The surface this antibody Fv covered on ribosome-binding factor A, from Chloroflexota, consisted of a loop and an adjoining helical stretch, with a hydrophobic patch lying between acidic and basic side chains.

Target: MPYRIERVNALLREEIGSVLAGELNDPRISPMASVTRVETSRDLSFARVYVSVLGTDEEKADTMEALKSASGFIHRSIRPHLRMRNVPHLAFHLDEAIEKGAEMVAFIDEVIRRDKEIATQHGDPDPPLDDTQ

Starting Fv: VH: EVQLQESGPSLVKPSQTLSLTCSVTGDRIKSRWWSWIRKFPGNKLEYMGYIQRSGKTHYHPSLKSRISITRDTSKNQYYLQLNSVTTEDTATYYCASFIGTVWGAGTTVTVSS VL: DIVLTQSPATLSVTPGDSVSLSCRASQSKGIILHWYQQKSHESPRLLIKYDDELESGIPSRFSGSGSGTDFTLSINSVETEDFGMYFCQQMSKKLFTFGGGTKLEIK

This is the structural model for those sequences.
């Protein structure tokens, strides 16, 4: 077939990532934002773009608002670098899988730390949990 | 339905500090990024700076030594402070959302002896 | 600083004419352009954001085009309510600047 969806997904991820890194100069976009996954429809009309943002809830919200506002700009910016007659329209979604994995590791580490303290009764009602950055 | 309204003095003497308030209704001030923009006589606009959702600020480099943008989330207001004004600071001052989807009506400030 | 040069400074037209307003940037890389209209005794109004996206509620006779250093605001069939000042504004990570404006006036 002329198009493989996996190849289209990879091309879009690369080109959108490049736009975010170098061309989309909206100060609301976190420098810790990256495109992690793209899911393009079979008819190439539409693509879901997943973005990971390592940071605070405010930084995530700012980044997602900017990407939503700039979706047309991003679409126009990637089109010359893609040899496609029709470039899919883009919808941006927050990718929480990387953060959820990091949260699970932190949770496991805390469980391990508490297990090492078994000889003492736990009486620390406010463990030193840090907020996400 | 979001509305912005500037308030403050219409006359300020040279070397004094210009202080303006933007009152916001229809949205929480901590939910967006907010700006101050001014229009000089002769229809020239200057983007003075903005305050982020986090409270961090960014200022036009020419104003950085004398501008301050702050907010009070409990009053749903944000503020402009411009120190050491001169007659060249005479302008109409606007508060606006970050990209300018919503603007206040503007307040004219004259700096004169 | 990124300088935005708008031309012409004044454009005199008859209602029904189609017009183009130019905004040229002194640097090409890393800018995004917005367009505003300001009528007498009113606050500015956002028309076009991100170079070419029409703001909600703005008539479809307005359109934006261009990229890099050369940007255009087009008005297809000017209406009497369109007369006033038009400003371009660049957004970048360093600072935001406005052009000097174009006055659209009745001939």

Nothing was measured in a lab: the structures were predictions, and each effect was called from the computed interface. Numbering is sequential along each chain. Binder residues carry a VH or VL label, and unlabelled ones belong to the target.

At the start, VH W33, VH F98, VL M91 and VL F96 surrounded P27 in the target loop. VL Y50 lay between loop and helix, VH R53 faced the acidic residues, and VL D51 and VL D52 paired with R76. This design was the first incumbent, the running best on which each variant was built and against which it was judged.

## Variant 1

The substitutions were VH F98W/I99Y and VL D51K/K93Q. VH F98 had rested against P27 and R28, VH I99 against R28 and VL K93 against N25, while VL D51 touched F73 and formed a salt bridge with R76.

Predicted binding was much weaker. VH W98 kept the old contacts, but VH Y99 and VL Q93 only grazed the target, and VL K51 made no lasting contact. VL Y50 also lost its hydrogen bond to D26. Placing a positive charge near R76 probably contributed.

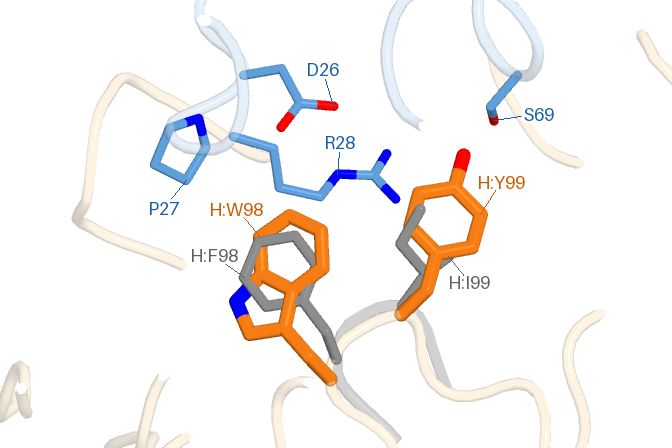
VH F98W/I99Y beside target D26, P27, R28 and S69, with old side chains gray, new ones orange and target residues blue. Throughout, dashed lines are the polar contacts of just the one model drawn; the text counts only contacts that most of the models share.

## Variant 2

Next came VH R53I with VL I31L/D52S/F96L. VH R53 had touched E58 and formed salt bridges with D62 and E65. VL I31 had brushed N25, VL D52 paired with R76, and VL F96 sat against P27.

This variant was predicted to bind worse. VH I53 reached only E58, and VL L96 lost P27. VL S52 hydrogen-bonded to R76, but the neighbouring VL D51 lost its salt bridge. Fewer charge pairs and less cover for the proline could both have mattered.

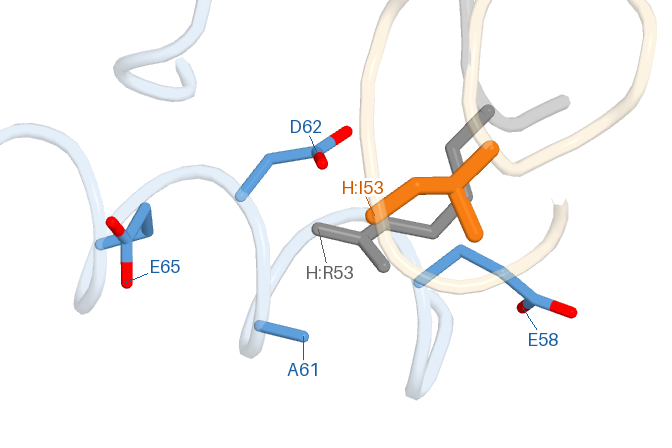
VH R53I with target E58, A61, D62 and E65.

## Variant 3

VH R53Y/I99T was combined with VL G30R/Y50F. VH R53 had held the acidic patch, VH I99 touched R28, and VL G30 made a backbone hydrogen bond to N25. VL Y50 had nestled against L24, S69, A70 and F73 while hydrogen-bonding to D26 and R28.

Predicted binding fell sharply, and the Fv could not be placed reliably. Phenylalanine lacks tyrosine's hydrogen-bonding hydroxyl, and tyrosine lacks arginine's charge, so polar anchors were plausibly lost on both chains.

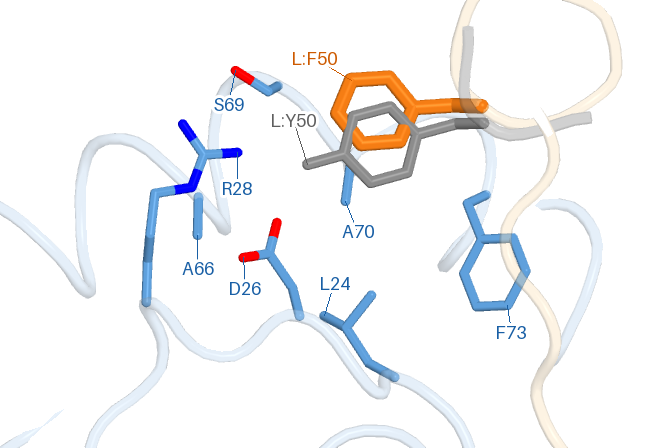
VL Y50F, laid onto the incumbent's pose, with target L24, D26, R28 and F73.

## Variant 4

VL G30P/Y50K replaced the glycine that bonded to N25 and the tyrosine that bridged loop and helix.

The pair was predicted to bind far worse, with no dependable binding geometry. Proline restricts the backbone and has no amide hydrogen to donate, while lysine offers L24 and F73 no flat ring. Either could have been responsible.

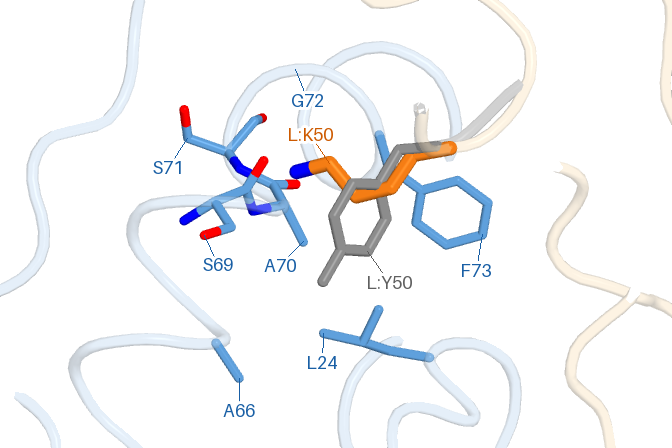
VL Y50K, overlaid on the incumbent's pose, near target L24, S69, A70 and F73.

## Variant 5

This variant carried VH Y50A/F98W and VL Y50H/F96V. VH Y50 had only skimmed P27, whereas VH F98 and VL F96 pressed against it. VL Y50 had contacted both loop and helix.

The result was much weaker predicted binding. VL H50 stayed against S69, A70 and F73 and made a backbone hydrogen bond to R76, but lost L24, D26 and R28. VH W98 added D26, while VH A50 and VL V96 fell out of contact. The smaller side chains apparently could not reach the loop.

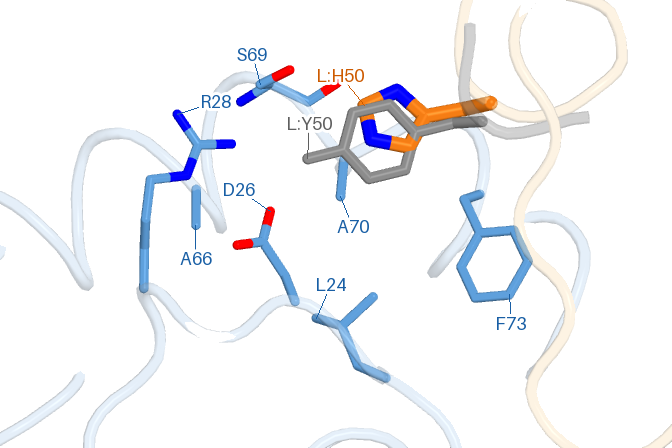
VL Y50H among target L24, D26, R28, S69, A70 and F73.

## Variant 6

VH R53P and VL Y50W replaced the partner of D62 and E65 and the ring lying against L24 and F73.

Here the Fv was predicted to bind much worse, and its placement was uncertain. Proline cannot form salt bridges, and tryptophan, although aromatic, is wider than tyrosine and presents its polar group elsewhere. The two effects could not be separated.

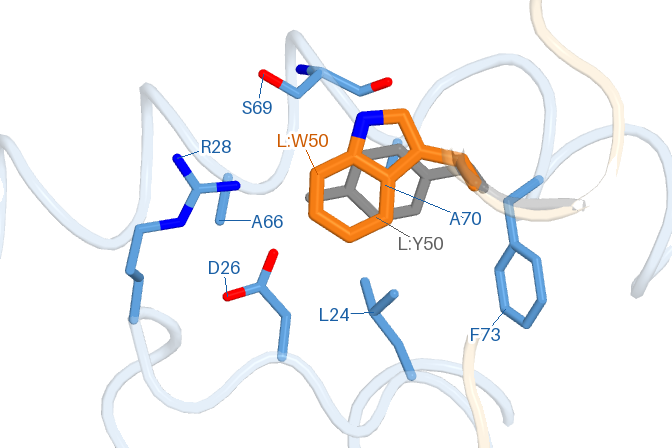
VL Y50W, superposed on the incumbent's pose, with target L24, D26, R28 and F73.

## Variant 7

VH Y50F/R53Y was joined by VL G30R/Y50F. The old residues had, respectively, brushed P27, paired with D62 and E65, bonded to N25, and linked the hydrophobic patch to D26 and R28.

Predicted binding was far weaker, again without a trustworthy pose. Three substitutions were shared with variant 3, and keeping VH I99 did not rescue them, so the trouble likely lay within that trio.

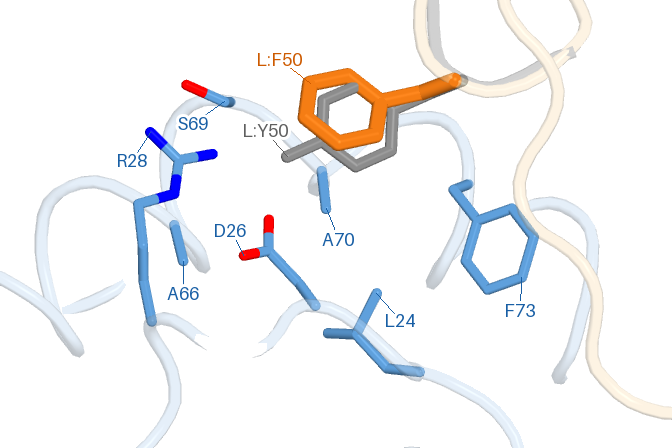
VL Y50F, placed in the incumbent's pose, beside target D26, R28, S69 and A70.

## Variant 8

VH R53L and VL G30T changed the arginine at the acidic patch and the glycine next to N25.

Together they were predicted to bind far worse. VL T30 kept the backbone hydrogen bond, and VH L53 touched E58 and D62 without salt bridges. Losing the charge is a likely cause, but the contacts do not explain why the drop exceeded that of variant 2, which lost it too.

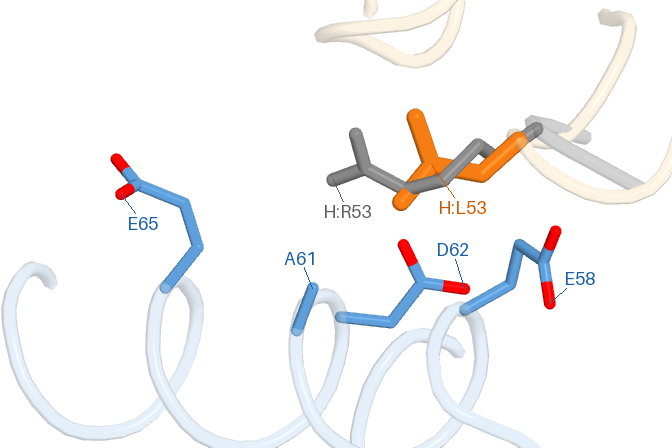
VH R53L facing target E58, A61, D62 and E65.

## Variant 9

The substitutions were VH I99V and VL I32R. The first isoleucine had leaned on R28, and the second on L24, N25 and F73.

Predicted binding weakened. VL R32 kept L24 and F73 and hydrogen-bonded to the E23 backbone, but lost N25, and VH V99 scarcely reached R28. VL Y50 lost its bond to R28, and VL D51 lost F73 and R76. A long, charged side chain may have suited this greasy spot poorly.

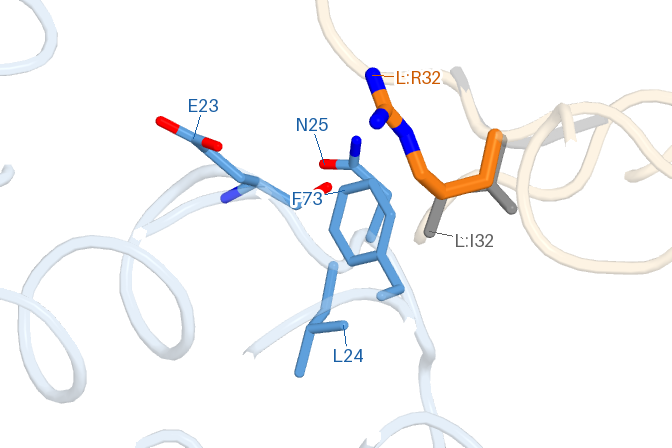
VL I32R with target E23, L24, N25 and F73, the incumbent laid onto the variant's pose.

## Variant 10

VL D52A/S92T replaced an aspartate that paired with R76 and a serine in faint contact with N25 and P27.

This variant was predicted to bind better and became the incumbent. VL A52 lay against R76, and VL T92 remained peripheral. VL D51 lost its salt bridge to R76, but VL E53 gained one, and VL Y50 added a backbone hydrogen bond to it. Alanine may have let R76 settle into a better arrangement, although neither substitution was tested alone.

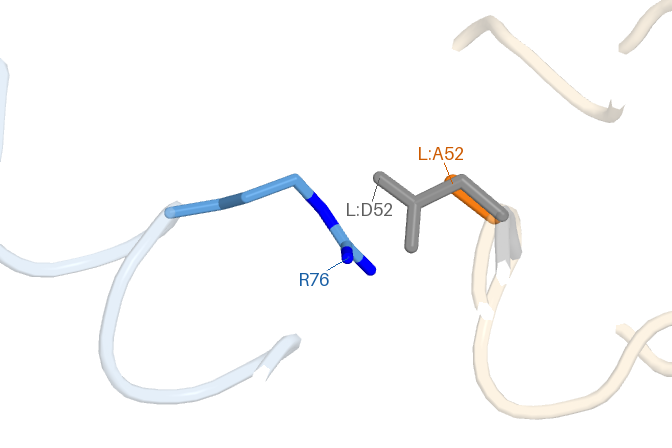
VL D52A next to target R76.

## Variant 11

VH R53K/I99V and VL Y50R/A52K were made on the new incumbent. There, VH R53 held the acidic patch, VH I99 grazed D26 and R28, VL Y50 bridged loop and helix, and VL A52 touched R76.

The prediction was for much weaker binding, with no credible pose. Two new positive charges near R28 and R76 could have been repelled, so this says little about lysine at VH 53.

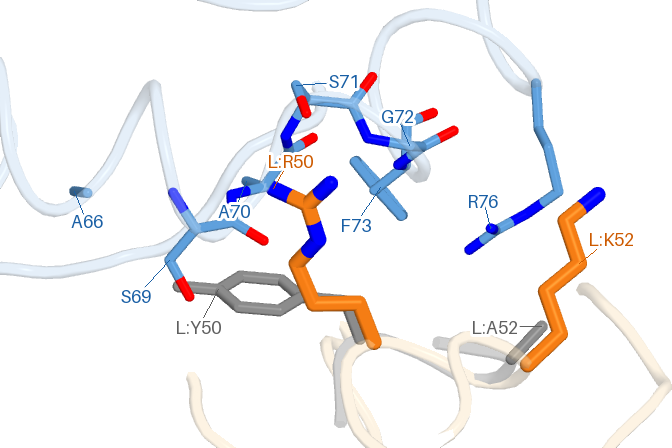
VL Y50R/A52K, laid onto the incumbent's pose, near target S69, F73 and R76.

## Variant 12

VH Y50V and VL Y50L exchanged two tyrosines, the first at the fringe of P27 and the second in contact with L24, D26, R28 and the helix.

Predicted binding was far weaker, and no reliable pose emerged. Leucine is hydrophobic but has neither ring nor hydroxyl. Since VH Y50 made so little contact, the VL substitution is the likelier cause.

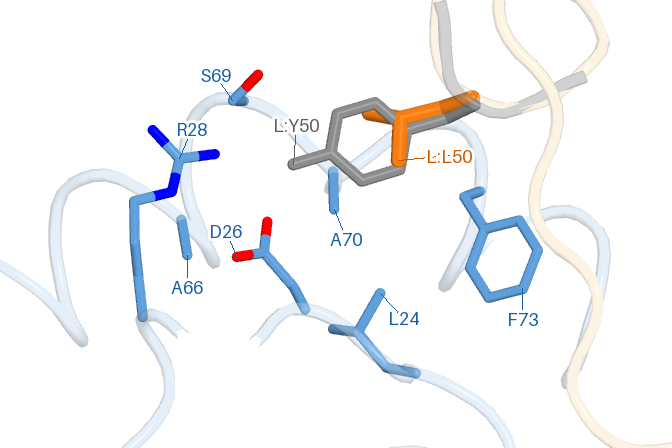
VL Y50L, overlaid on the incumbent's pose, with target L24, D26, R28 and F73.

## Variant 13

VH R28S came with VL E53D/K93R/L95S. Neither VH R28 nor VL L95 had any persistent target contact. VL E53 had touched G72, bonded to the F73 backbone and paired with R76, and VL K93 had lain along N25 and D26.

Predicted binding was stronger, making this the incumbent. VL D53 preserved the glutamate's interactions, and both serines stayed off the target. VL R93 kept N25 and D26, adding a backbone hydrogen bond with N25 and a hydrogen bond to the I29 backbone. Arginine's reach and multiple donors offer a plausible explanation, though it was not tested alone.

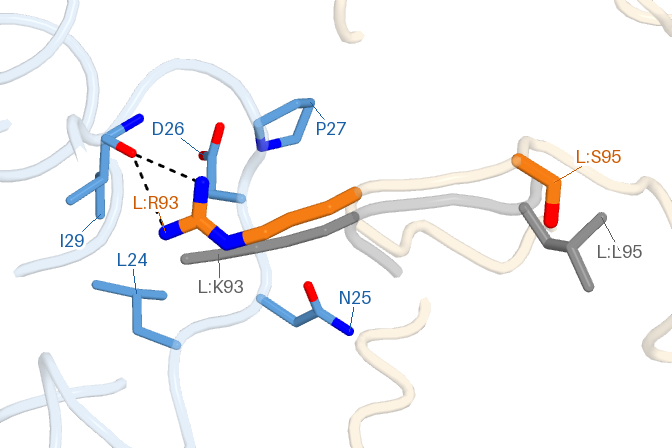
VL K93R/L95S with target N25, D26, P27 and I29.

## Variant 14

VH I99V was paired with the framework substitution VL K49Y. The isoleucine had touched R28, and the lysine had just reached S69.

Predicted binding was essentially unchanged, so the incumbent stayed. VL Y49 made fuller contact with S69, while VH V99 drew back from R28 and VL Y50 lost its hydrogen bond there. Small gains and losses may have cancelled.

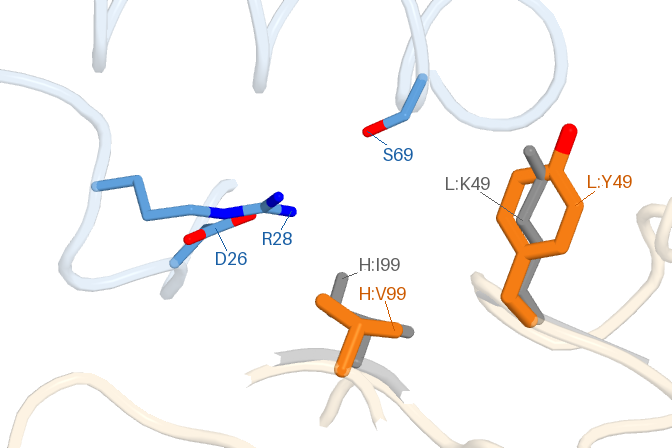
VH I99V and VL K49Y with target D26, R28 and S69.

## The final design and what the target wants

The best design was variant 13, carrying VH R28S and VL D52A/E53D/S92T/K93R/L95S. It was predicted to bind better than the start, with a confidently modelled interface.

Final Fv: VH: EVQLQESGPSLVKPSQTLSLTCSVTGDSIKSRWWSWIRKFPGNKLEYMGYIQRSGKTHYHPSLKSRISITRDTSKNQYYLQLNSVTTEDTATYYCASFIGTVWGAGTTVTVSS VL: DIVLTQSPATLSVTPGDSVSLSCRASQSKGIILHWYQQKSHESPRLLIKYDADLESGIPSRFSGSGSGTDFTLSINSVETEDFGMYFCQQMTRKSFTFGGGTKLEIK

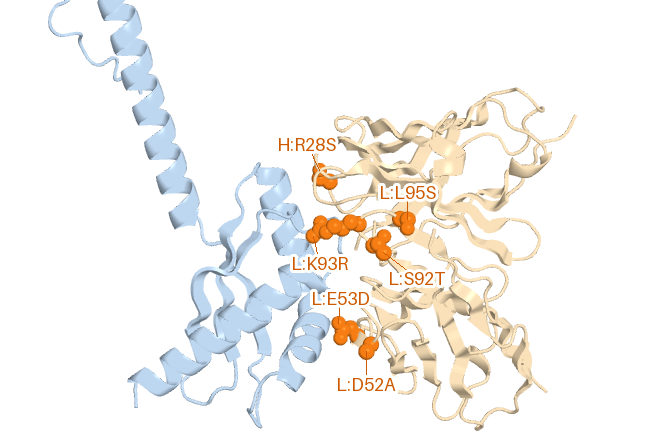
The final complex, target pale blue and Fv pale orange, with side chains that differ from the start as orange spheres.

The predictions favored tyrosine at VL 50, where one residue could cover L24 and F73 and hydrogen-bond to D26 and R28. They also favored arginine at VH 53, opposite D62 and E65. Every variant that changed either was predicted to bind worse, though always with other substitutions present.

Around P27, the favored arrangement was aromatic and hydrophobic: VH W33, VH F98, VL M91 and VL F96. Along the rest of the loop it kept glycine at VL 30 and isoleucine at VL 32, with arginine at VL 93 bonding to the target backbone. R76 was best served by a small residue at VL 52 and an acid at VL 53.

The predictions argued against adding positive charge near R76, shrinking VL F96, removing the charge at VH 53, or replacing VL Y50, even with another aromatic residue.